# Side-chain swaps in an antibody Fv against a Bacillales GyrI-like small molecule binding domain-containing protein

Target, possibly one domain of the full protein: MEIVIETILNIEGNRGLRRGTFHVLDREFKKNPTFTAAVTAYEWIQSQIRESGFRQTVIEKVTWNENNDITEDVKQIRPIIKDDLPF

Starting Fv: VH: QVQLVESGGGVVRPGRSLRLSCAASGFTDNYYTINWVRQAPGKGLEWVAYIYLQNSVTYYRDSVKGRFTISRDDSKNTLYLQMNSLRTEDTAVYYCARRPILIPSPLGPSDDLDVWGLGTTVTVSS VL: DIVMTQSPLSLSVTPGEPASISCRSSQSLEDSDGISSLDWYLQKPGHSPQLLIYLASNRYSGVPDRFSGSGSGTEYTLKISRVEAEDVGVYYCMQDWEDPPTFGQGTKLEIK

A model of the two together, with the target as the first chain:
Amino acid sequence: MEIVIETILNIEGNRGLRRGTFHVLDREFKKNPTFTAAVTAYEWIQSQIRESGFRQTVIEKVTWNENNDITEDVKQIRPIIKDDLPF
Amino acid sequence: QVQLVESGGGVVRPGRSLRLSCAASGFTDNYYTINWVRQAPGKGLEWVAYIYLQNSVTYYRDSVKGRFTISRDDSKNTLYLQMNSLRTEDTAVYYCARRPILIPSPLGPSDDLDVWGLGTTVTVSS
Amino acid sequence: DIVMTQSPLSLSVTPGEPASISCRSSQSLEDSDGISSLDWYLQKPGHSPQLLIYLASNRYSGVPDRFSGSGSGTEYTLKISRVEAEDVGVYYCMQDWEDPPTFGQGTKLEIK
Repeated sequence: MEIVIETILNIEGNRGLRRGTFHVLDREFKKNPTFTAAVTAYEWIQSQIRESGFRQTVIEKVTWNENNDITEDVKQIRPIIKDDLPF
Repeated sequence: QVQLVESGGGVVRPGRSLRLSCAASGFTDNYYTINWVRQAPGKGLEWVAYIYLQNSVTYYRDSVKGRFTISRDDSKNTLYLQMNSLRTEDTAVYYCARRPILIPSPLGPSDDLDVWGLGTTVTVSS
Repeated sequence: DIVMTQSPLSLSVTPGEPASISCRSSQSLEDSDGISSLDWYLQKPGHSPQLLIYLASNRYSGVPDRFSGSGSGTEYTLKISRVEAEDVGVYYCMQDWEDPPTFGQGTKLEIK
């Protein structure tokens, strides 16, 4: 299935709205929609930060399908650091 | 090299408790669930519980709900299955196994229960 | 809970001959994209289970191409084109479409 993710990121004082359409596996989304959307959004935000040259970025708002606010859920996604993995 | 190692099995009387361990190594990310699956002597596989590694959300089969609890010790890369109020029907070999959470990304989908431990034996008898 | 029913429960095969194992679910495992959350596992004697097939038809890394999965909806099949001695064990289907994940009762494969 597809979901639409919108991000409002502040990159060194410049606020930008971006919208993307993402394919998610129905099984994952059905079992945990908030987590599935948050991880998808997190990975996309990391790619946007990388494209900007790793500029200081503040996550201001993240939604899926317009009205499902996952901003705090995305902020709680924690990447694994190699020697401390998986926990 | 991804590895899961179970430990903590033993022989106990009904109504007693045991704590199983699942020690994890070699993971490169935490987009997985860790699943406990058991197998009674001469019987088939039965799923028991899982935990999302990223956010510790848990699910339990109905027959163990309220008796079994998953916890974690991040400093040891270890998950625990606390088994309280044990019954004879809980007698089994207990495996931990990981399942990737299939995320649409440049990496694409990966496998299901792809890494299993060797199992640890729990015997509940009078 | 989704009930998984395997057939046959026991199978005796001459080496080099094909084998087929069926799995039926009490409800559809198929998503809106036609993807079925159905796995196949082999448990060799004295070993932990190992993944063979995921999402009904995808072969896990290192699994020989003589193993194939097919099916949709409520009906799934594992096929072994030419059975070898190392294929002996118990085969399980598992659904991960709904919680709790559930296994079939197993199919024991033996060599004649």

The site includes a charged stretch of the target (Asp26, Arg27, Glu28, Lys30, Lys31) beside Leu25, a helical surface bearing Phe35, Val39 and Glu43, and the C-terminal segment from Gln76 to Phe87. Initially, VL mainly faces the charged stretch, while VH reaches all three regions.

All structures and binding changes here are computed from modelled interfaces, and none is measured. Numbering is sequential along each chain. Binder residues carry the prefix VH or VL, and unprefixed residues are the target's. Each mutant is built on and compared with the parent, the best design so far, which changes only where stated.

## The VL loops and the charged stretch

After VL p.Trp97Glu/p.Asp99Glu, the predicted affinity for the target is lower. In the parent, VL Trp97 lies against Asp26, Arg27 and Lys30, with a backbone hydrogen bond to Lys30, and VL Asp99 forms a salt bridge with Lys31. The mutant cannot be placed reliably, but exchanging a broad ring for an acid near Asp26 plausibly costs packing and adds repulsion.

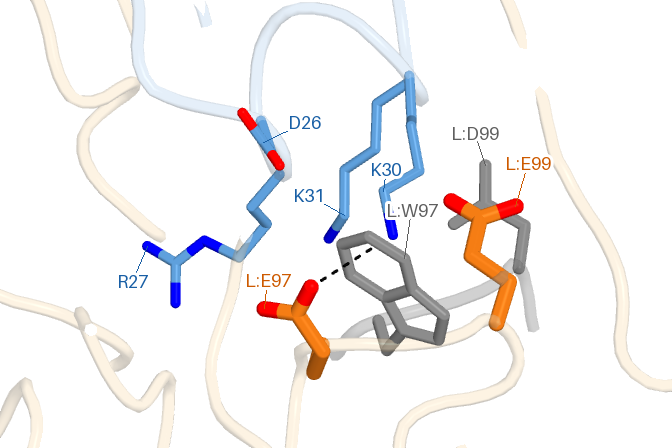
VL p.Trp97Glu/p.Asp99Glu, with old side chains in gray, new ones in orange, and target Asp26, Arg27, Lys30 and Lys31 in blue. These views use one predicted model apiece and draw its polar contacts as dashes; the text follows the consensus of the predictions, so the two can differ.

For the mutant combining VH p.Asn30Ile/p.Gln54Leu/p.Pro104Ile with VL p.Trp97Glu, the modelled strength of binding shrinks. In the parent, VH Asn30 touches Ile80, VH Gln54 meets Phe35 and Ile77, and VH Pro104 meets His23 and Val24. No dependable pose emerges, so the repeated tryptophan loss is only a suspect.

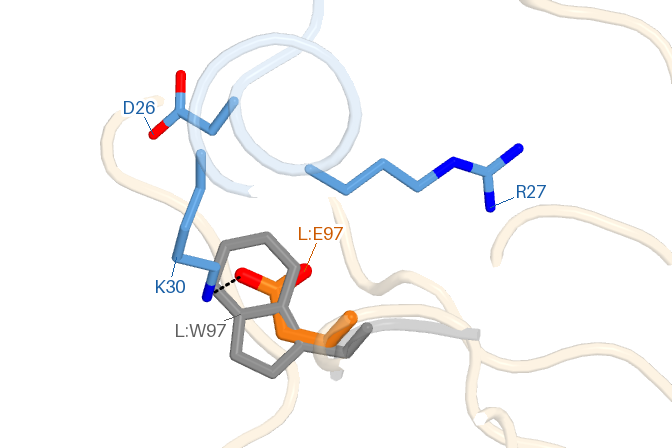
VL p.Trp97Glu beside target Asp26, Arg27 and Lys30.

According to the model, VH p.Pro100Glu/p.Leu102Arg with VL p.Asp31Asn/p.Asp96Leu likely diminishes binding greatly. Leucine cannot keep the salt bridge from VL Asp96 to Lys31, and arginine puts a charge where VH Leu102 rests on nonpolar Leu25. Either could matter, although the mutant's geometry is uncertain.

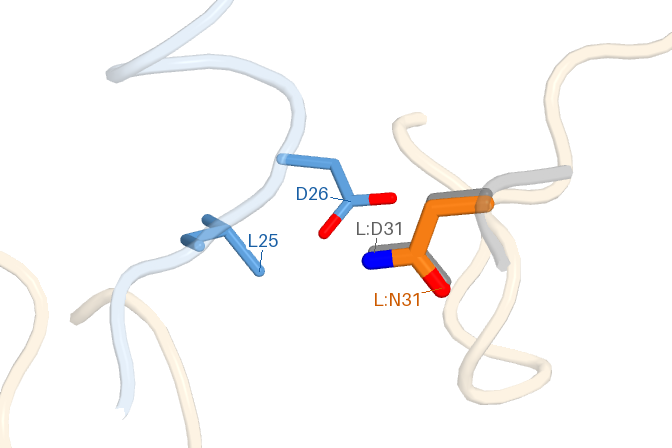
VL p.Asp31Asn, laid onto the parent's pose, with target Leu25 and Asp26.

When VH p.Tyr50Leu/p.Tyr52Met/p.Leu53Tyr and VL p.Trp97Met are introduced, the predicted complex is weaker. Both the VL tryptophan and the VH Tyr52 ring, which covers Asn32 and Phe35, are removed, and a bulkier residue replaces VH Leu53 beside Phe87. Without a trustworthy pose, the cause stays unresolved.

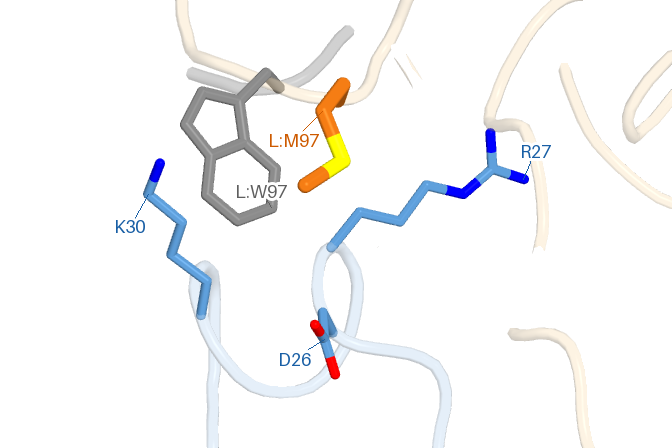
VL p.Trp97Met beside target Asp26, Arg27 and Lys30.

For VH p.Ile103Val with VL p.Trp97Ile, the computed verdict is destabilizing for binding. VH Val103 still meets Val39, but VL Ile97 only grazes Arg27 and Lys30 and lacks the backbone hydrogen bond. VH Pro104 also leaves His23 and Val24. The contacts point toward the tryptophan swap without isolating it.

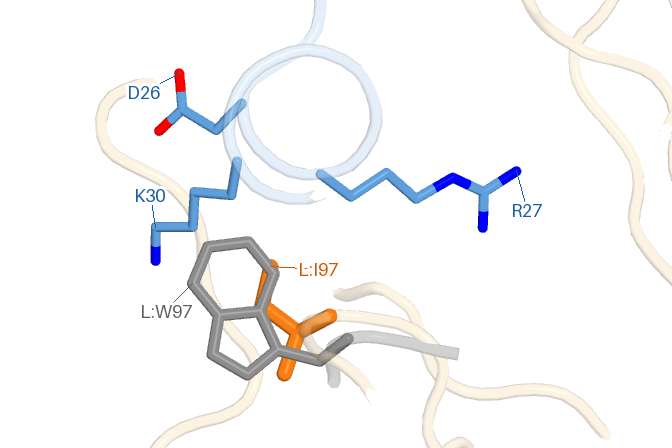
VL p.Trp97Ile beside target Asp26, Arg27 and Lys30.

After VH p.Gln54Tyr with VL p.Ser37Asp/p.Trp97Leu/p.Glu98His, the expected affinity is lower. VL Ser37 and VL Glu98 make only glancing contact in the parent, whereas VH Gln54 and VL Trp97 are well engaged. The new contacts cannot be assigned with confidence, but lost tryptophan packing may again contribute.

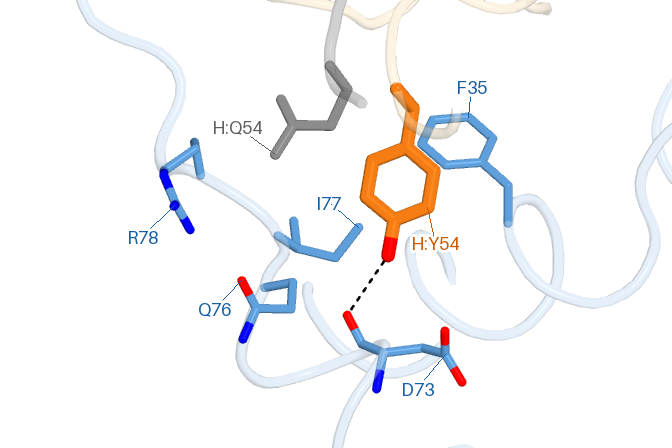
VH p.Gln54Tyr near target Phe35, Asp73 and Ile77.

## The VH loops around target Leu25 and Phe35

For VH p.Phe27Leu/p.Gln54Tyr/p.Ile101Arg with VL p.Trp97Asn, the predicted strength of binding persists at about the parent's level. The pose shifts: VH Tyr54 hydrogen-bonds to Asp73, and VH Arg101 bonds to Thr40 and pairs with Glu43. VH Leu27 loses Pro86, while VL Asn97 keeps only the backbone bond to Lys30. New polar contacts may offset the lost packing, suggesting that the tryptophan is useful but not indispensable.

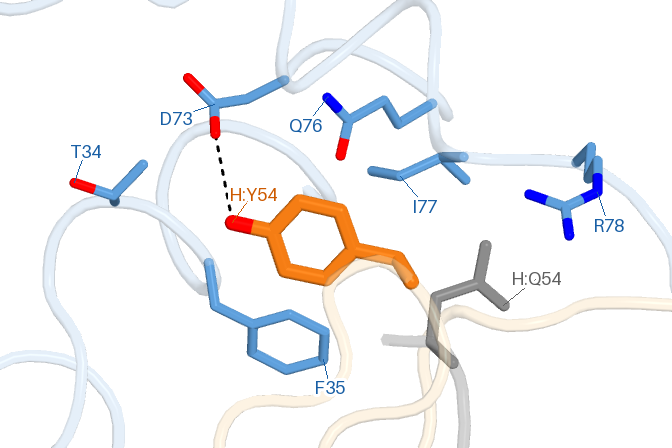
VH p.Gln54Tyr with target Phe35, Asp73, Gln76 and Ile77.

From what the model says, VH p.Ile103Asn likely has little effect on binding. The polar asparagine gives up Val39, but VH Leu102 moves onto that residue, leaving Leu25 and Glu28. The loop seems able to redistribute its nonpolar contacts.

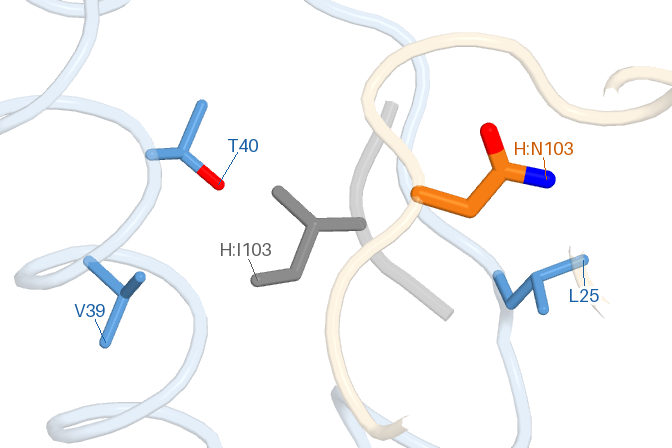
VH p.Ile103Asn near target Leu25, Val39 and Thr40.

When VH p.Leu102Tyr is introduced, the modelled complex is tighter, and this mutant becomes the parent. Tyrosine retains the Leu25 contact and the backbone hydrogen bond to Glu28 while adding packing against Val24 and Glu28. VH Pro104 also reaches Thr40. In this loop context, the larger ring probably covers the surface more fully.

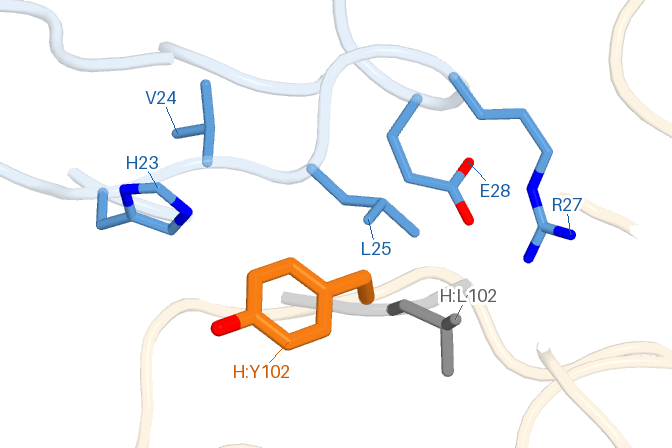
VH p.Leu102Tyr with target Val24, Leu25 and Glu28.

The predicted verdict on VH p.Gln54Phe/p.Tyr102Leu is destabilizing. VH Phe54 extends onto Asp73 and Gln76 but lacks the hydrogen bond that glutamine makes to the Arg78 backbone in this parent. VH Leu102 relinquishes Val24, and VH Tyr52 leaves Phe35. Either the missing amide or the reversal of the preceding swap could be responsible.

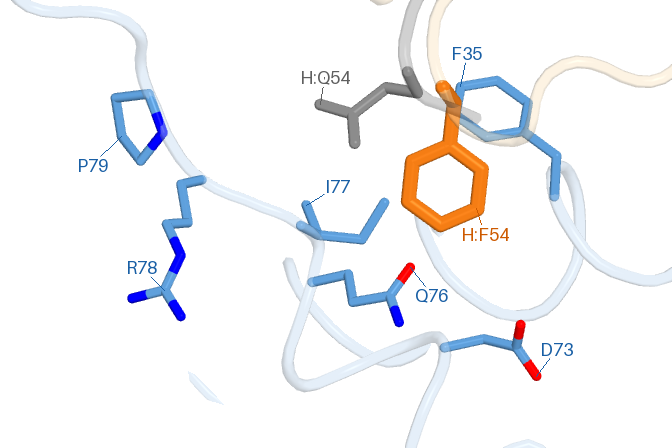
VH p.Gln54Phe among target Phe35, Asp73, Gln76, Ile77 and Arg78.

## The helical surface and the VL contacts

After VH p.Tyr31Arg/p.Asn55Asp, the predicted affinity is higher, and both swaps pass into the parent. VH Arg31 turns a hydrogen bond with Glu43 into a salt bridge and lies along Phe35 and Val39. VH Asp55 hydrogen-bonds to Asn32, which the asparagine only brushed, and VH Thr28 gains a backbone-to-backbone bond with Ile81. Both swaps appear to improve polar pairing, but their shares are not separated here.

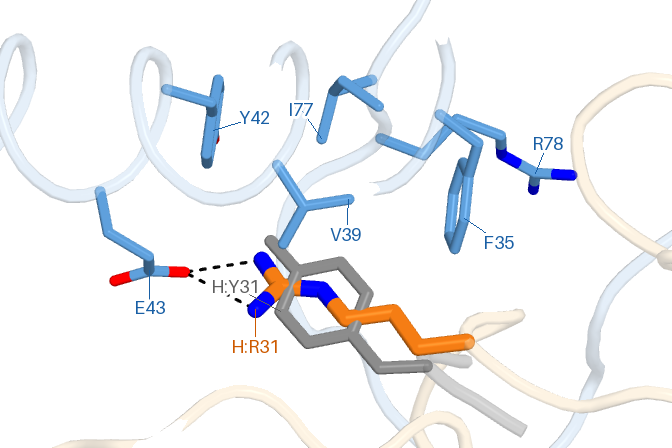
VH p.Tyr31Arg with target Phe35, Val39 and Glu43.

For VH p.Gln54Pro/p.Tyr102Phe with VL p.Asp31Pro/p.Leu55Met, the computed strength of binding shrinks sharply. VH Pro54 loses Ile77 and the glutamine's hydrogen bond, now to the Gln76 backbone. VH Phe102 preserves the tyrosine's contacts, VL Pro31 still meets Asp26, and VL Met55 stays marginal. The prolines are plausible causes, since they restrict loop shape and lack a backbone hydrogen-bond donor.

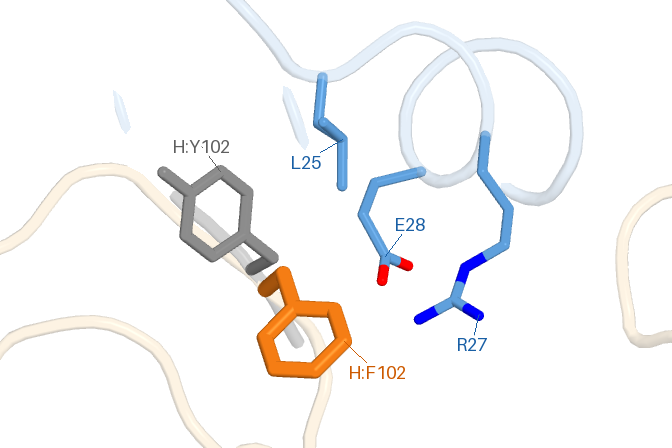
VH p.Tyr102Phe beside target Leu25, Arg27 and Glu28.

The model suggests that VL p.Glu98Asp likely leaves binding about the same. In the current parent the glutamate forms a salt bridge with Lys30, and aspartate does likewise. The flexible lysine presumably accommodates either length.

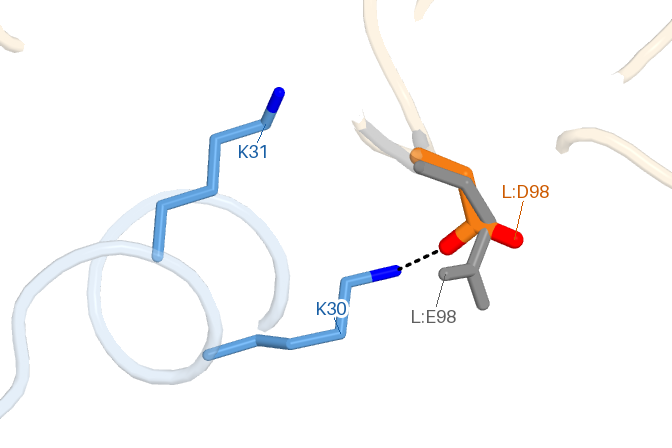
VL p.Glu98Asp near target Lys30 and Lys31.

When VH p.Arg31Lys/p.Tyr52His is introduced, the predicted complex is much weaker. VH Lys31 keeps Val39 and the Glu43 salt bridge but loses Phe35, while VH His52 keeps Phe35 but loses Asn32. Contacts with Ile80 and Phe87 also lapse elsewhere. Conserving charge and aromaticity is insufficient for this pair, perhaps because side-chain size and shape also count.

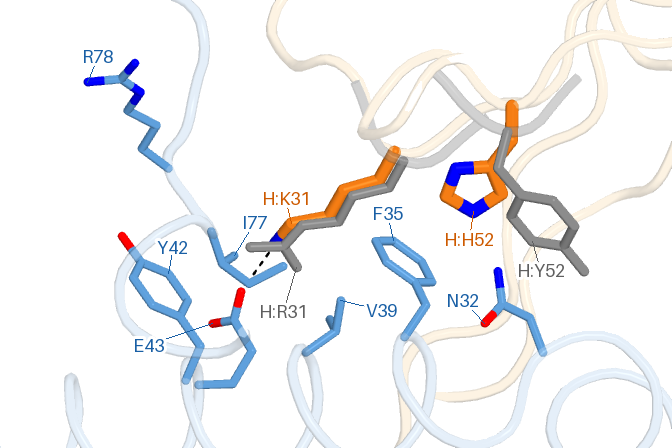
VH p.Arg31Lys/p.Tyr52His with target Asn32, Phe35, Val39 and Glu43.

For VH p.Arg31Leu with VL p.Asp31Gly, the modelled verdict is strongly destabilizing. VH Leu31 touches Val39 but cannot pair with Glu43, and its loop loses contacts with Ile80 and Ile81. VL Gly31 removes both a like charge and packing at Asp26. Any relief from repulsion seems outweighed, with the missing salt bridge a likely contributor.

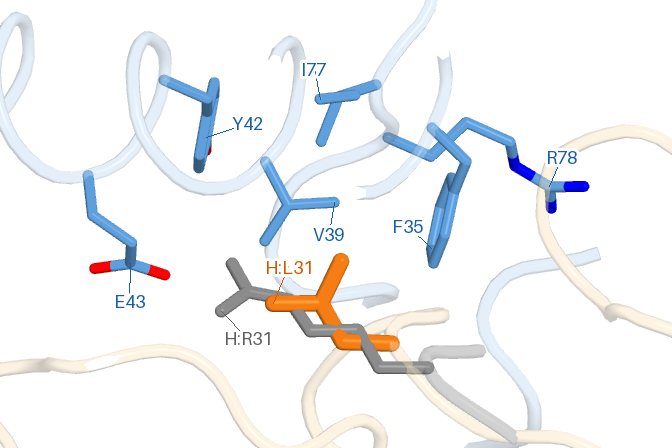
VH p.Arg31Leu with target Phe35, Val39 and Glu43.

After VH p.Asp55Thr, the computed affinity is lower. Threonine leans on Phe35 instead of hydrogen-bonding to Asn32, and VH Arg31 loses its own Phe35 contact. This single swap supports a role for the aspartate, probably through its bond to the Asn32 amide.

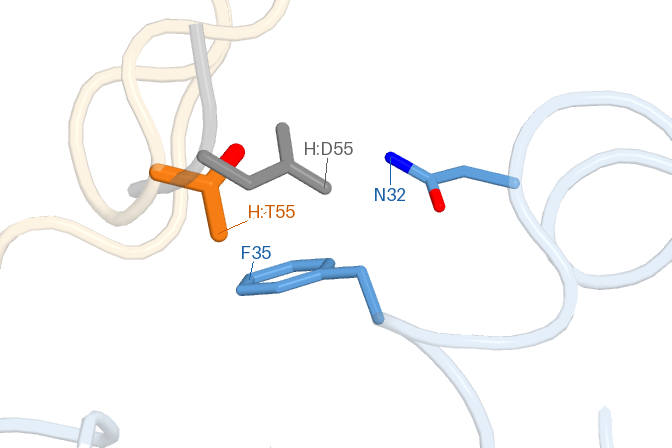
VH p.Asp55Thr beside target Asn32 and Phe35.

## The CDR-H3 loop

For the VH p.Ile101Leu/p.Tyr102Leu/p.Pro109Gly/p.Asp112Gly mutant, the predicted strength of binding grows, and it becomes the parent. The leucines reproduce their predecessors' contacts with Leu25, Glu28 and Phe35. Neither VH Pro109 nor VH Asp112 steadily touches the target in the outgoing parent, and neither glycine does. Elsewhere, VH Ile103 gains Glu28 and Phe35, and VH Phe27 forms a backbone-to-backbone bond with Asp84. The glycines may let the loop settle differently, but the swapped residues' own contacts do not explain the gain.

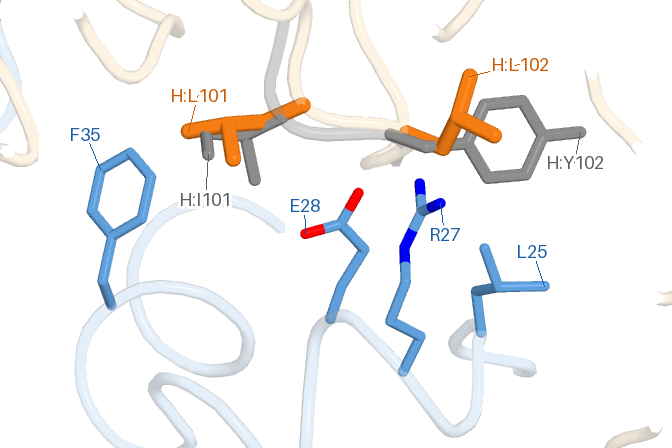
VH p.Ile101Leu/p.Tyr102Leu with target Leu25, Arg27, Glu28 and Phe35.

According to the model, VH p.Tyr52Phe/p.Leu101Lys/p.Leu102Tyr/p.Leu107Trp likely diminishes binding greatly. VH Lys101 gains a salt bridge with Glu28, but VH Tyr102 sits on Val39, giving up Leu25 and the backbone bond to Glu28. VH Trp107 trades Ile80 for Glu43, VH Phe52 loses Asn32, and the backbone bonds to Ile81 and Asp84 disappear. A swap favored earlier can thus make different contacts among different neighbors.

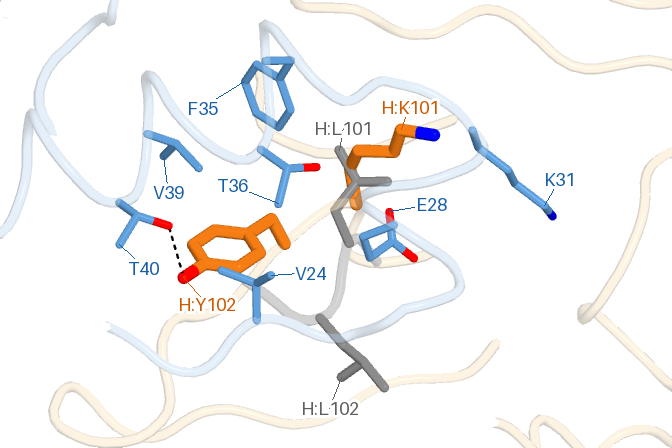
VH p.Leu101Lys/p.Leu102Tyr near target Glu28, Phe35 and Val39.

## The whole interface

The best design overall carries VH p.Tyr31Arg/p.Asn55Asp/p.Ile101Leu/p.Pro109Gly/p.Asp112Gly, with VH Leu102 restored and VL unchanged. Its interface is confidently modelled, and its predicted binding is far better than that of the starting Fv.

Final Fv: VH: QVQLVESGGGVVRPGRSLRLSCAASGFTDNRYTINWVRQAPGKGLEWVAYIYLQDSVTYYRDSVKGRFTISRDDSKNTLYLQMNSLRTEDTAVYYCARRPLLIPSPLGGSDGLDVWGLGTTVTVSS VL: DIVMTQSPLSLSVTPGEPASISCRSSQSLEDSDGISSLDWYLQKPGHSPQLLIYLASNRYSGVPDRFSGSGSGTEYTLKISRVEAEDVGVYYCMQDWEDPPTFGQGTKLEIK

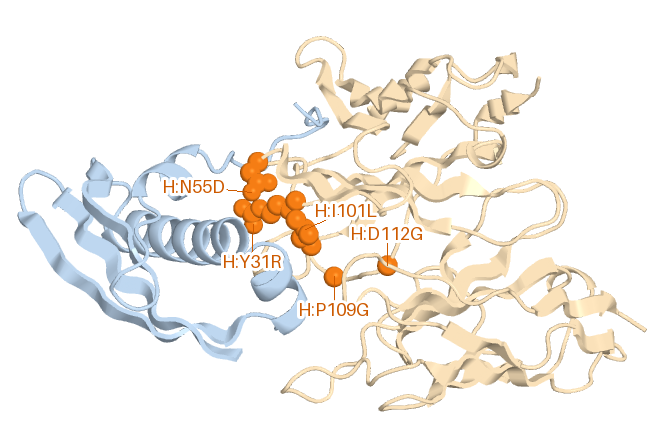
The final complex, with the target in pale blue, the binder in pale orange, and side chains that differ from the start as orange spheres.

On and beside the helical surface, the predictions favor polar pairing combined with packing: VH Arg31 at Glu43 and Val39, VH Asp55 at Asn32, VH Tyr52 over Asn32 and Phe35, and VH Gln54 at Phe35, Ile77 and the Gln76 backbone. In CDR-H3 they favor nonpolar residues at VH 101 to 103 across Leu25, Phe35 and Val39, in a loop carrying glycines at VH 109 and 112. Asparagine is tolerated at VH 103 in the starting loop, and the value of tyrosine at VH 102 appears to depend on context.

At the charged stretch, the favored designs keep the broad ring of VL Trp97 and the acids VL Asp96 and VL Asp99 opposite Lys31, with either acid acceptable at VL 98. The C-terminal segment is held by CDR-H1 backbone bonds and by packing from CDR-H3 and the VH framework.

Mostly on the evidence of combined swaps, the predictions argue against replacing VL Trp97 without compensation, shortening VH Arg31 or VH Tyr52, and placing proline at VH 54 or VL 31. They also disfavor trading the hydrogen bond of VH Asp55 for a nonpolar contact.